# Tuning a minibinder against SmbP

The target is the metal-binding protein SmbP from Nitrospirota.

Target sequence: MMKRKVSPKFFVFMLLGWLVMGTAPVHAASIKQIQEQGQAMVRDAEEMVMHGGMGDGRAILHHCAEVSRQAQAILKLLPAGNSQGREAAPHLEEAIKHCKRVEEMGDKVDPGASLNPAIKARAAAREAMKHLAAMKDDGT

Starting binder sequence: ESAYQILKRNEGAMRDAFLEALDELATTPRDRRRAERLFYEYRDELYRIVRELERRGIRLSRDDLYHLFRALFDRAIAELAA

Backbone model:
Amino acid sequence: MMKRKVSPKFFVFMLLGWLVMGTAPVHAASIKQIQEQGQAMVRDAEEMVMHGGMGDGRAILHHCAEVSRQAQAILKLLPAGNSQGREAAPHLEEAIKHCKRVEEMGDKVDPGASLNPAIKARAAAREAMKHLAAMKDDGT
Amino acid sequence: ESAYQILKRNEGAMRDAFLEALDELATTPRDRRRAERLFYEYRDELYRIVRELERRGIRLSRDDLYHLFRALFDRAIAELAA
């Protein structure tokens, strides 16, 4: 047990807080944080598609960059040995891949061409979120 | 390029975005037909509004078009969810 019985020595805790900060039990908080980031990723993916319906290349690129950044951050946070995390990972990578296709088109807005990869990125993000939402601390 | 021409050029994209955003509400073939029917009804309203505003000399930005499309889309969500 890395965590000892809580001893409320405020002065020692303040001075040692930085040595121990990285050892906090993060599994429950980490899963909640992953799920919140996943919801933010899905919101950006939905805005991307709606702006794509209007042919707004600048907004598509903005939201796609955010989806890609958020998916990459989630991949780094996924706990090893979590089965739902393992199921989410390929969908996160798929979302990143489709966002790269949107970025390659730039802000030249042909709604049919740029919207296709944006729709696929949204679908992948939503599929990943189904697995992220199902994550439990017991690794399942 | 006028706002109406932007919308007309993007009609396929608007339909695809609209139907994709409703994919969890319109899960049956019947509901998908309802969603597509609603798209064309709201599309016609959007076209009518934009053409009238342009006829009056009002310039519409892409951001204005997004907000108009989004307002009609939100009404369609409410209608399908009812």

All structures and binding effects described here are computed, not measured.

## 1. What does R to D at position 70 do?

R70, on the binder's third helix, forms a salt bridge with the target's E47. The mutant is a poorer predicted binder than the starting design, which remains the incumbent, or best design so far. The model cannot place it reliably, probably because aspartate turns an attraction to E47 into a repulsion.

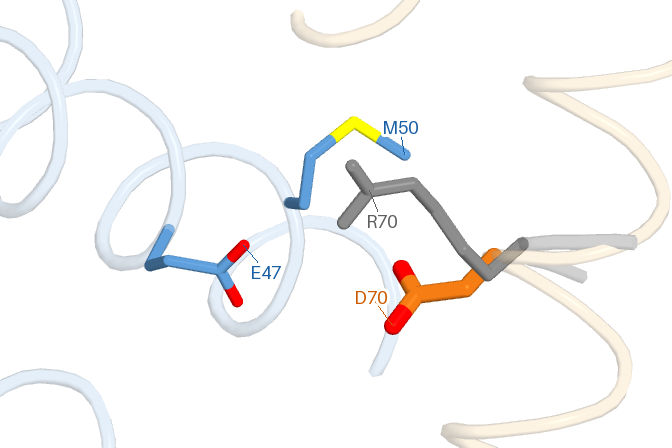
R (gray) to D (orange) at position 70, overlaid on the starting pose, with target residues E47 and M50 in blue. Here and below, any dashes link polar atoms that lie close in one sampled model; the text follows the consensus of the predictions, so the two can differ.

## 2. How does F to R at position 73 fare?

One turn along, the binder's F73 rests against the target's M50. This mutant is a far better predicted binder and becomes the incumbent.

Arginine still leans on M50, while the binder's Y66 loses its hydrogen bond to target E47 and its contact with M54. These contacts don't explain the gain, though a positive charge may suit the acidic residues on this target helix.

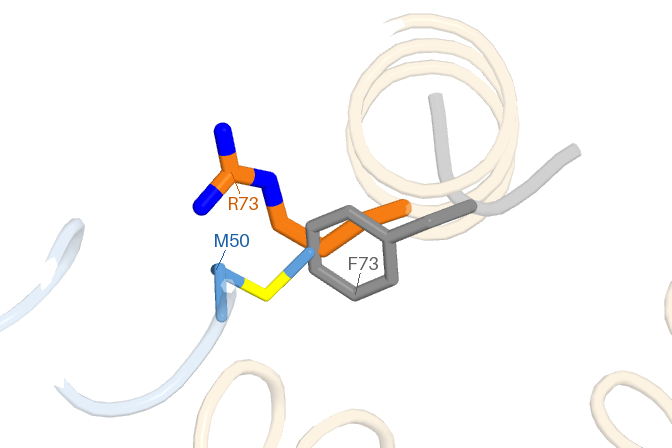
F to R at position 73, beside the target's M50.

## 3. What about R to I at position 73?

The binder's new R73 touches only the target's M50. Replacing it is predicted to be harmful, so arginine stays.

Isoleucine also meets M50, and its neighbors adjust: R70 gains contact with that methionine, F69 loses it, and Y66 recovers its hydrogen bond to target E47. Since phenylalanine and isoleucine both reach M50, arginine's advantage probably lies in its charge or flexibility.

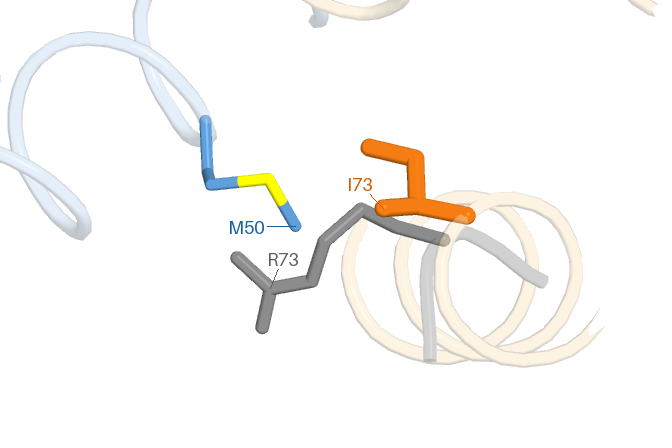
R to I at position 73, beside the target's M50.

## 4. What follows from R to L at position 62?

Early in the binder's third helix, R62 hydrogen-bonds to the target backbone at M54 and G55 and lies against D56. By the model, the mutant is much less likely to bind than the incumbent. No dependable pose emerges, plausibly because leucine's side chain cannot form hydrogen bonds.

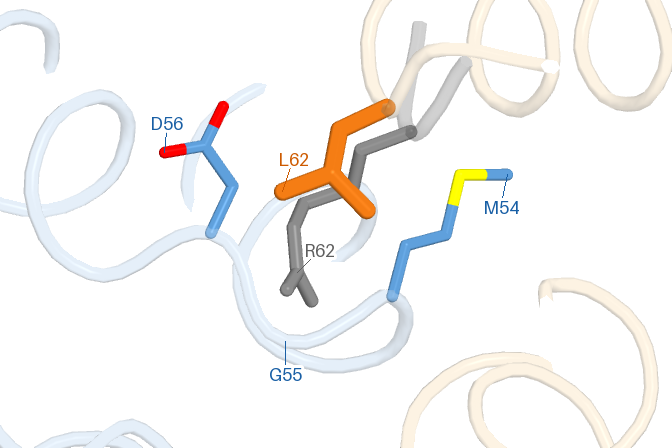
R to L at position 62, with target residues M54, G55 and D56.

## 5. Does D to F at position 63 matter?

The binder's neighboring D63 makes no consistent contact with the target. The mutation is predicted to be very harmful, and the binding pose becomes uncertain. No lost contact accounts for this; perhaps aspartate stabilizes the start of the helix, or the large ring disturbs its neighbors.

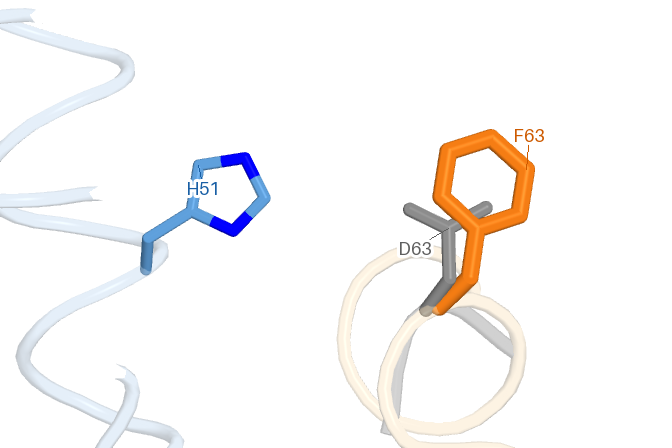
D to F at position 63, overlaid on the incumbent's pose near the target's H51.

## 6. What happens with R to H at position 70?

In the incumbent, R70 still pairs with the target's E47. The mutant is a far poorer predicted binder, with no settled placement. Histidine is shorter and mostly uncharged, so this result and the aspartate one both suggest that the site needs a positive charge within reach of E47.

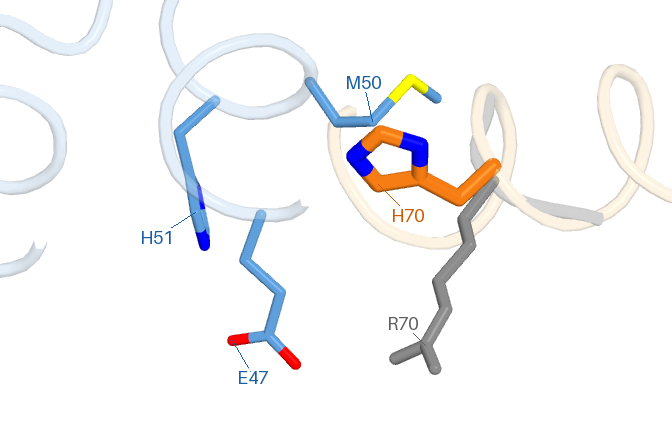
R to H at position 70, overlaid on the incumbent's pose with target E47, M50 and H51.

## 7. How does E to Y at position 24 turn out?

On the binder's first helix, E24 lies along the target's R126 and forms a salt bridge with it. The model finds the mutant much less likely to bind and cannot dock it convincingly. A bulky, rigid ring may be unable to offer R126 a well-placed polar partner.

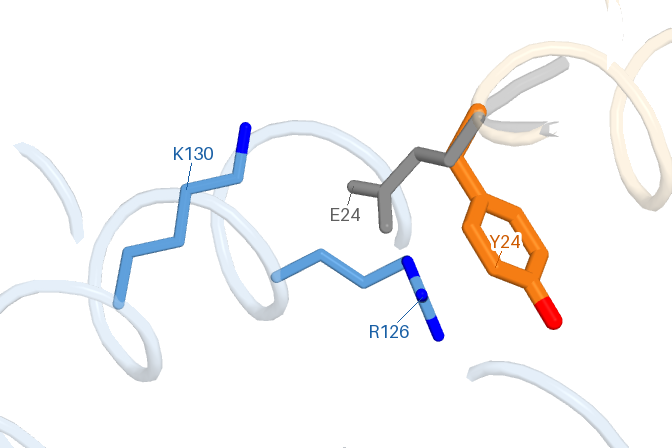
E to Y at position 24, overlaid on the incumbent's pose with target R126 and K130.

## 8. And E to R at position 24?

This mutation replaces the same binder glutamate, the partner of target R126. It is predicted to be very harmful, again leaving no trustworthy pose. The likely cause is repulsion, since arginine adds positive charge near the target's R122, R126 and K130.

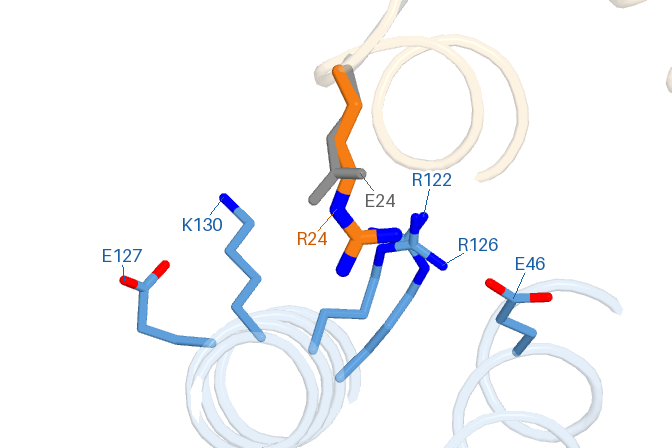
E to R at position 24, overlaid on the incumbent's pose with target residues including R122, R126 and K130.

## 9. What does R to W at position 62 bring?

The binder's R62 meets the target where a helix gives way to a loop, at M54, G55 and D56. The mutant is a far poorer predicted binder, and its position is unresolved. Tryptophan can donate a hydrogen bond, but its broad ring system may hold the donor in the wrong place.

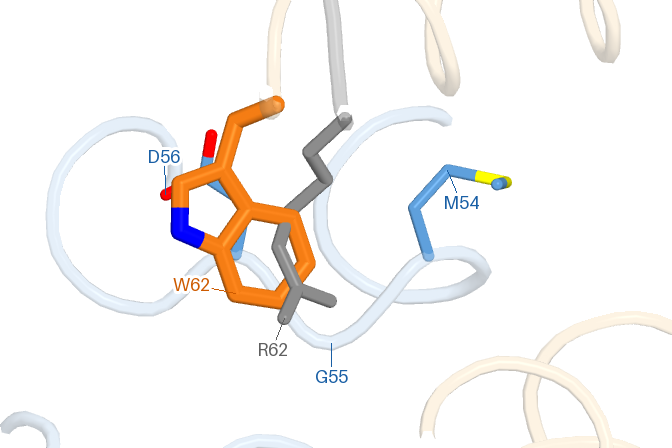
R to W at position 62, with target residues M54, G55 and D56.

## 10. What is the effect of Y to N at position 66?

Y66, on the binder's third helix, sits against the target's M50 and H51. The mutation is predicted to be very harmful. The model finds no clear arrangement for the complex, presumably because the small, polar asparagine cannot cover the surface that the ring does.

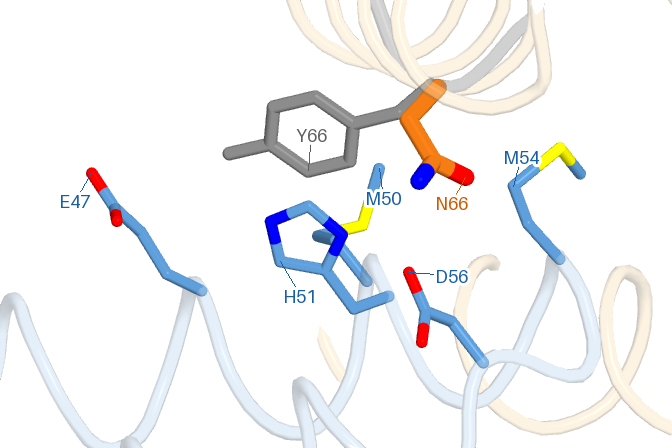
Y to N at position 66, overlaid on the incumbent's pose with target residues including E47, M50 and H51.

## 11. How does E to F at position 20 compare?

On the binder's first helix, E20 touches the target's V49, I119 and R122, making both a salt bridge and a backbone hydrogen bond with R122. The mutant is a poorer predicted binder than the incumbent.

Phenylalanine retains only the I119 contact and the backbone bond. Its stiff ring may fit too awkwardly to make up for the lost interactions.

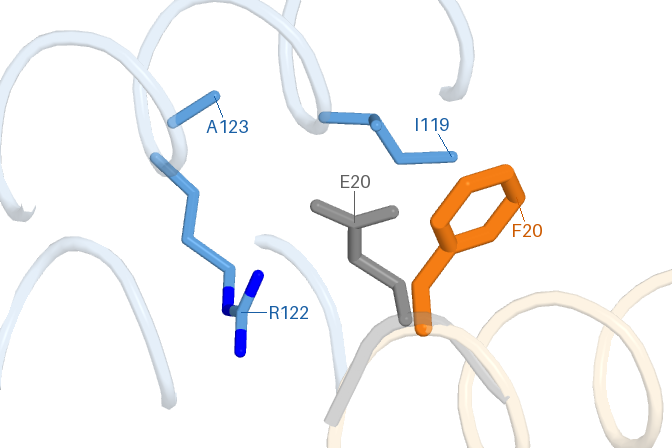
E to F at position 20, with target residues I119, R122 and A123.

## 12. What comes of A to L at position 13?

A13, on the binder's first helix, contacts only the target's G53. The mutation is predicted to be helpful, and L13 joins R73 in the incumbent.

Leucine keeps G53 and extends to the target's P111, G112 and L115. Elsewhere, binder N10 gains a hydrogen bond to the backbone of target M54, and binder Y66 regains its E47 bond and M54 contact. The binder's M14 and R62 let go of M54 and G55, respectively. The benefit probably comes from filling space beside the target's glycines that alanine leaves empty.

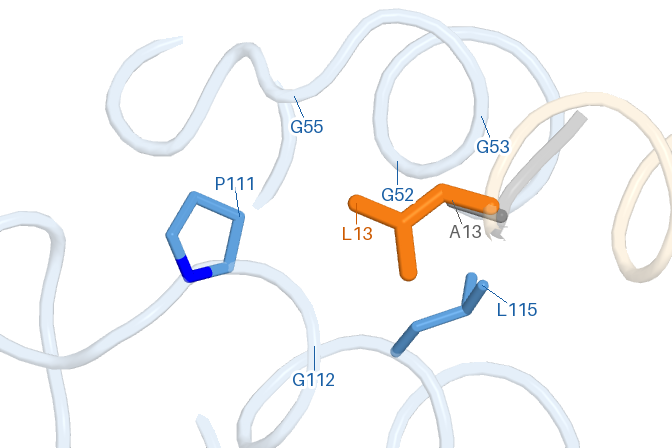
A to L at position 13, with target residues including G53, P111, G112 and L115.

## 13. Where does D to I at position 16 lead?

A turn farther along, the binder's D16 only grazes the target's L115. By the model, this mutant is much more likely to bind, and it becomes the incumbent.

Isoleucine settles against L115, likely a better match for that hydrophobic side chain than a charged carboxylate. The binder's E24 adds a salt bridge to target K130, while binder M14 and Y66 gain packing against M54 and E47, respectively. In exchange, binder E20 loses its packing and salt bridge with R122, and E24 its packing with R126.

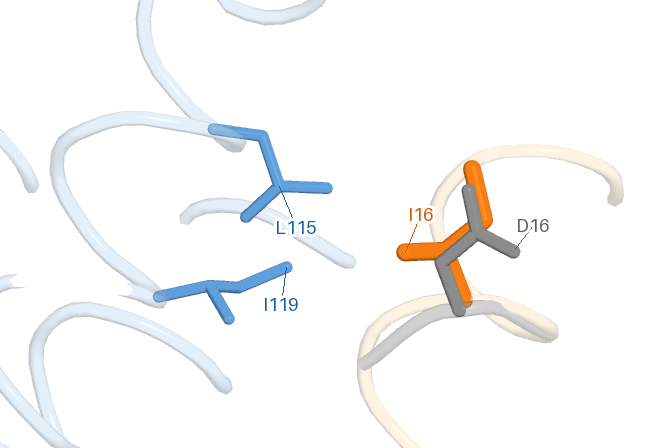
D to I at position 16, with target residues L115 and I119.

## 14. What does E to Q at position 24 do?

The binder's E24 now forms salt bridges with the target's R126 and K130. The mutation is predicted to be harmless but brings no gain, so the incumbent keeps glutamate.

Glutamine lies along R126 and hydrogen-bonds to it, and binder Y66 picks up target M54. Set beside tyrosine and arginine, this suggests that a hydrogen-bond acceptor of glutamate's shape is enough, even without the charge.

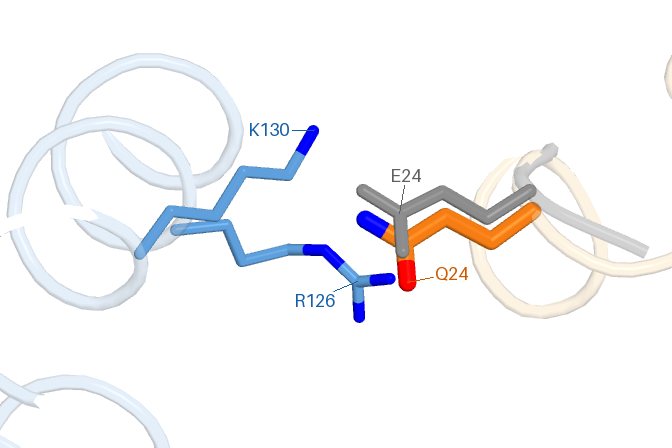
E to Q at position 24, with target residues R126 and K130.

## 15. How does R to Y at position 62 fare?

The incumbent's R62 hydrogen-bonds to the backbone of target M54. The mutant is about as likely to bind, by the model, and R62 stays.

Tyrosine hydrogen-bonds to the target's H51 and D56 and nestles against both, as well as M54. Its hydroxyl apparently supplies alternative polar contacts that leucine and tryptophan cannot, although those were tried on an earlier incumbent.

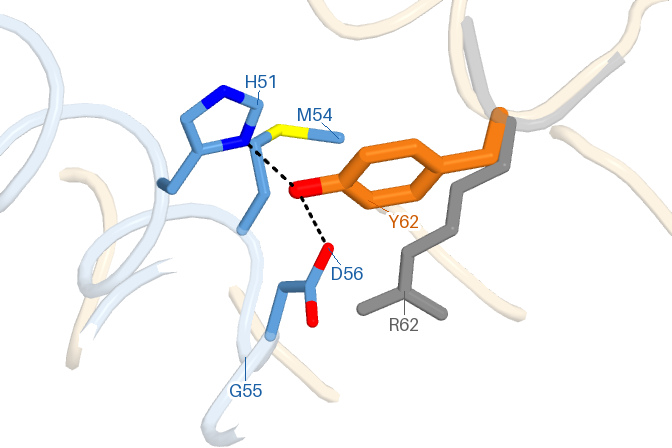
R to Y at position 62, with target residues H51, M54, G55 and D56.

## 16. What happens with F to M at position 69?

F69, on the binder's third helix, covers the target's M50, G53 and M54. The mutant is a far poorer predicted binder.

Methionine reaches only M54. Binder R70 gains contact with M50, but the first helix loosens: M14 parts from target M54, and E20 and D23 lose their bonds to target R122. The flat ring seems to seat the binder in a way that a flexible hydrophobic chain cannot.

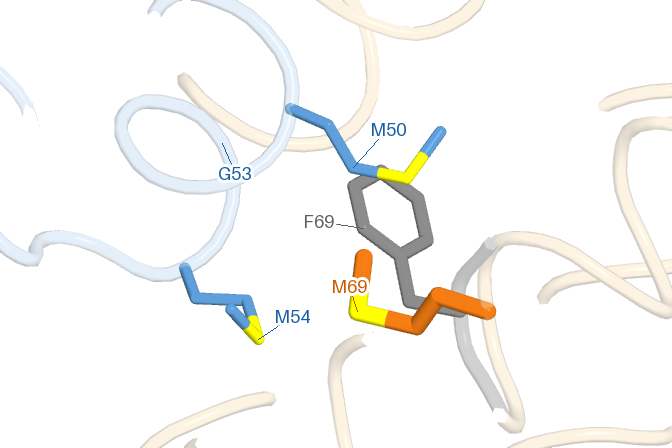
F to M at position 69, with target residues M50, G53 and M54.

## 17. What about A to D at position 21?

A21, on the binder's first helix, just brushes the target's M50 and R122. The mutation is predicted to be very harmful.

Aspartate forms a salt bridge with R122 but also lands near the target's negatively charged E46. Binder M14, A17 and E20 lose their respective links to M54, V49 and R122, while binder R70 gains contact with M50. Repulsion, and the cost of confining a charge, probably outweigh the new bridge.

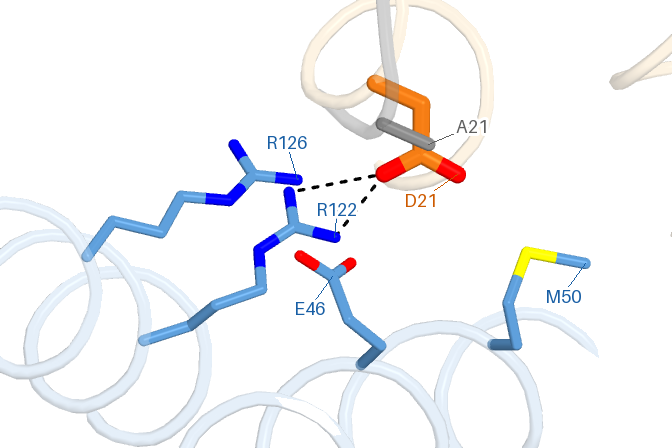
A to D at position 21, with target residues E46, M50, R122 and R126.

## 18. How does E to L at position 20 turn out?

The incumbent's E20 touches target I119 and makes a backbone hydrogen bond to R122. The mutant is a comparable predicted binder, so glutamate remains.

Leucine preserves both interactions. Binder A17 gains contact with target M50, and D23 and E24 add interactions with target R126, while contacts from M14, I16 and E24 to target M54, L115 and K130 lapse. Leucine may fit more easily than phenylalanine, and unlike the earlier incumbent, this one has no E20 salt bridge to lose.

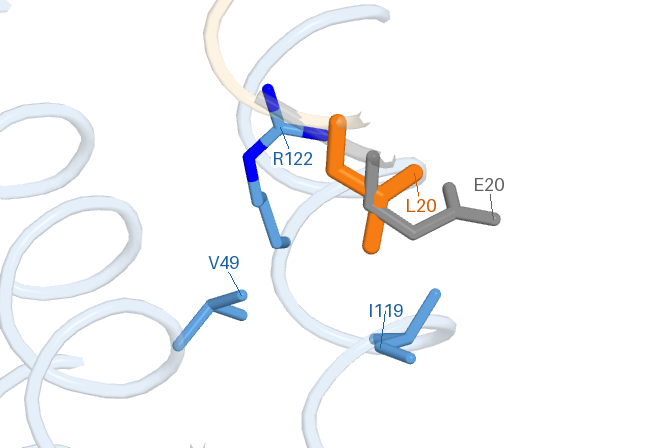
E to L at position 20, with target residues V49, I119 and R122.

## 19. What follows from Y to F at position 66?

The binder's Y66 hydrogen-bonds to target E47 and presses against E47, M50 and H51. Removing its hydroxyl is predicted to be harmless, with no advantage over the incumbent, which stands.

Phenylalanine loses the hydrogen bond but keeps the packing and adds target M54. Together with the asparagine result, this points to the ring as the part that matters.

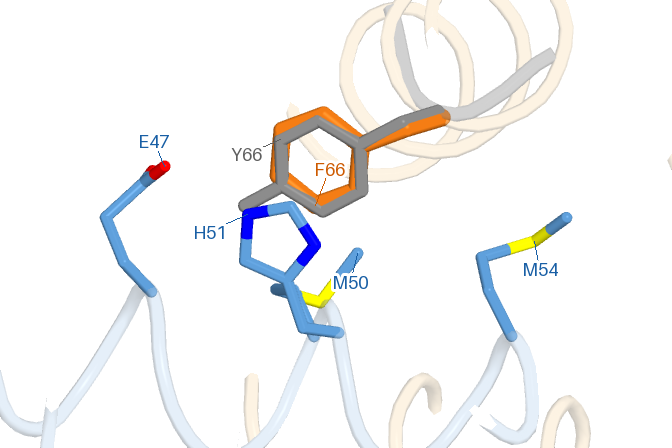
Y to F at position 66, with target residues E47, M50, H51 and M54.

## What SmbP wants from a binder

The best design overall carries F to R at position 73, A to L at position 13 and D to I at position 16. It is a far better predicted binder than the starting design.

Final binder sequence: ESAYQILKRNEGLMRIAFLEALDELATTPRDRRRAERLFYEYRDELYRIVRELERRGIRLSRDDLYHLFRALRDRAIAELAA

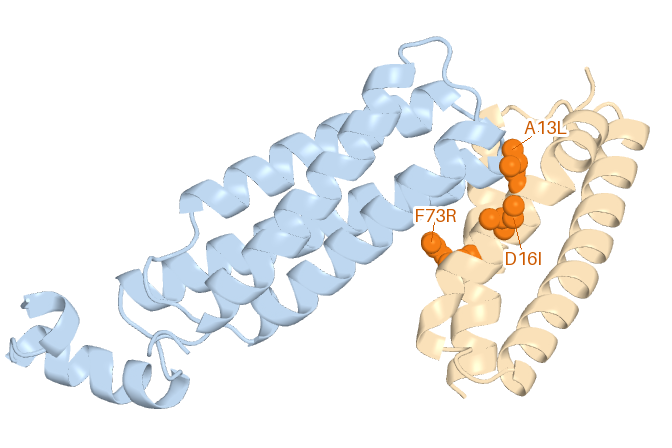
The final complex, with the target in pale blue, the binder in pale orange and the mutated side chains as orange spheres.

The predictions favor a binder whose first and third helices cover the target's M50, G53 and M54. That calls for aromatic rings at binder positions 66 (tyrosine or phenylalanine) and 69 (phenylalanine), with branched hydrophobic side chains at 13 and 16 extending the contact to target L115.

Around this center, they favor well-placed polar groups on the binder: arginine at 70 facing target E47, glutamate or glutamine at 24 facing target R126, and arginine or tyrosine at 62 to hydrogen-bond near target M54. Arginine is also preferred at 73, for reasons the contacts leave open, while position 20 accepts glutamate or leucine.

By the model, the things to avoid are like charges facing each other (aspartate at binder position 21 or 70, arginine at 24) and the loss of a ring at 66 or 69. Extra bulk or hydrophobicity is no general remedy either: phenylalanine at 20 or 63, tyrosine at 24, and leucine or tryptophan at 62 all weaken predicted binding.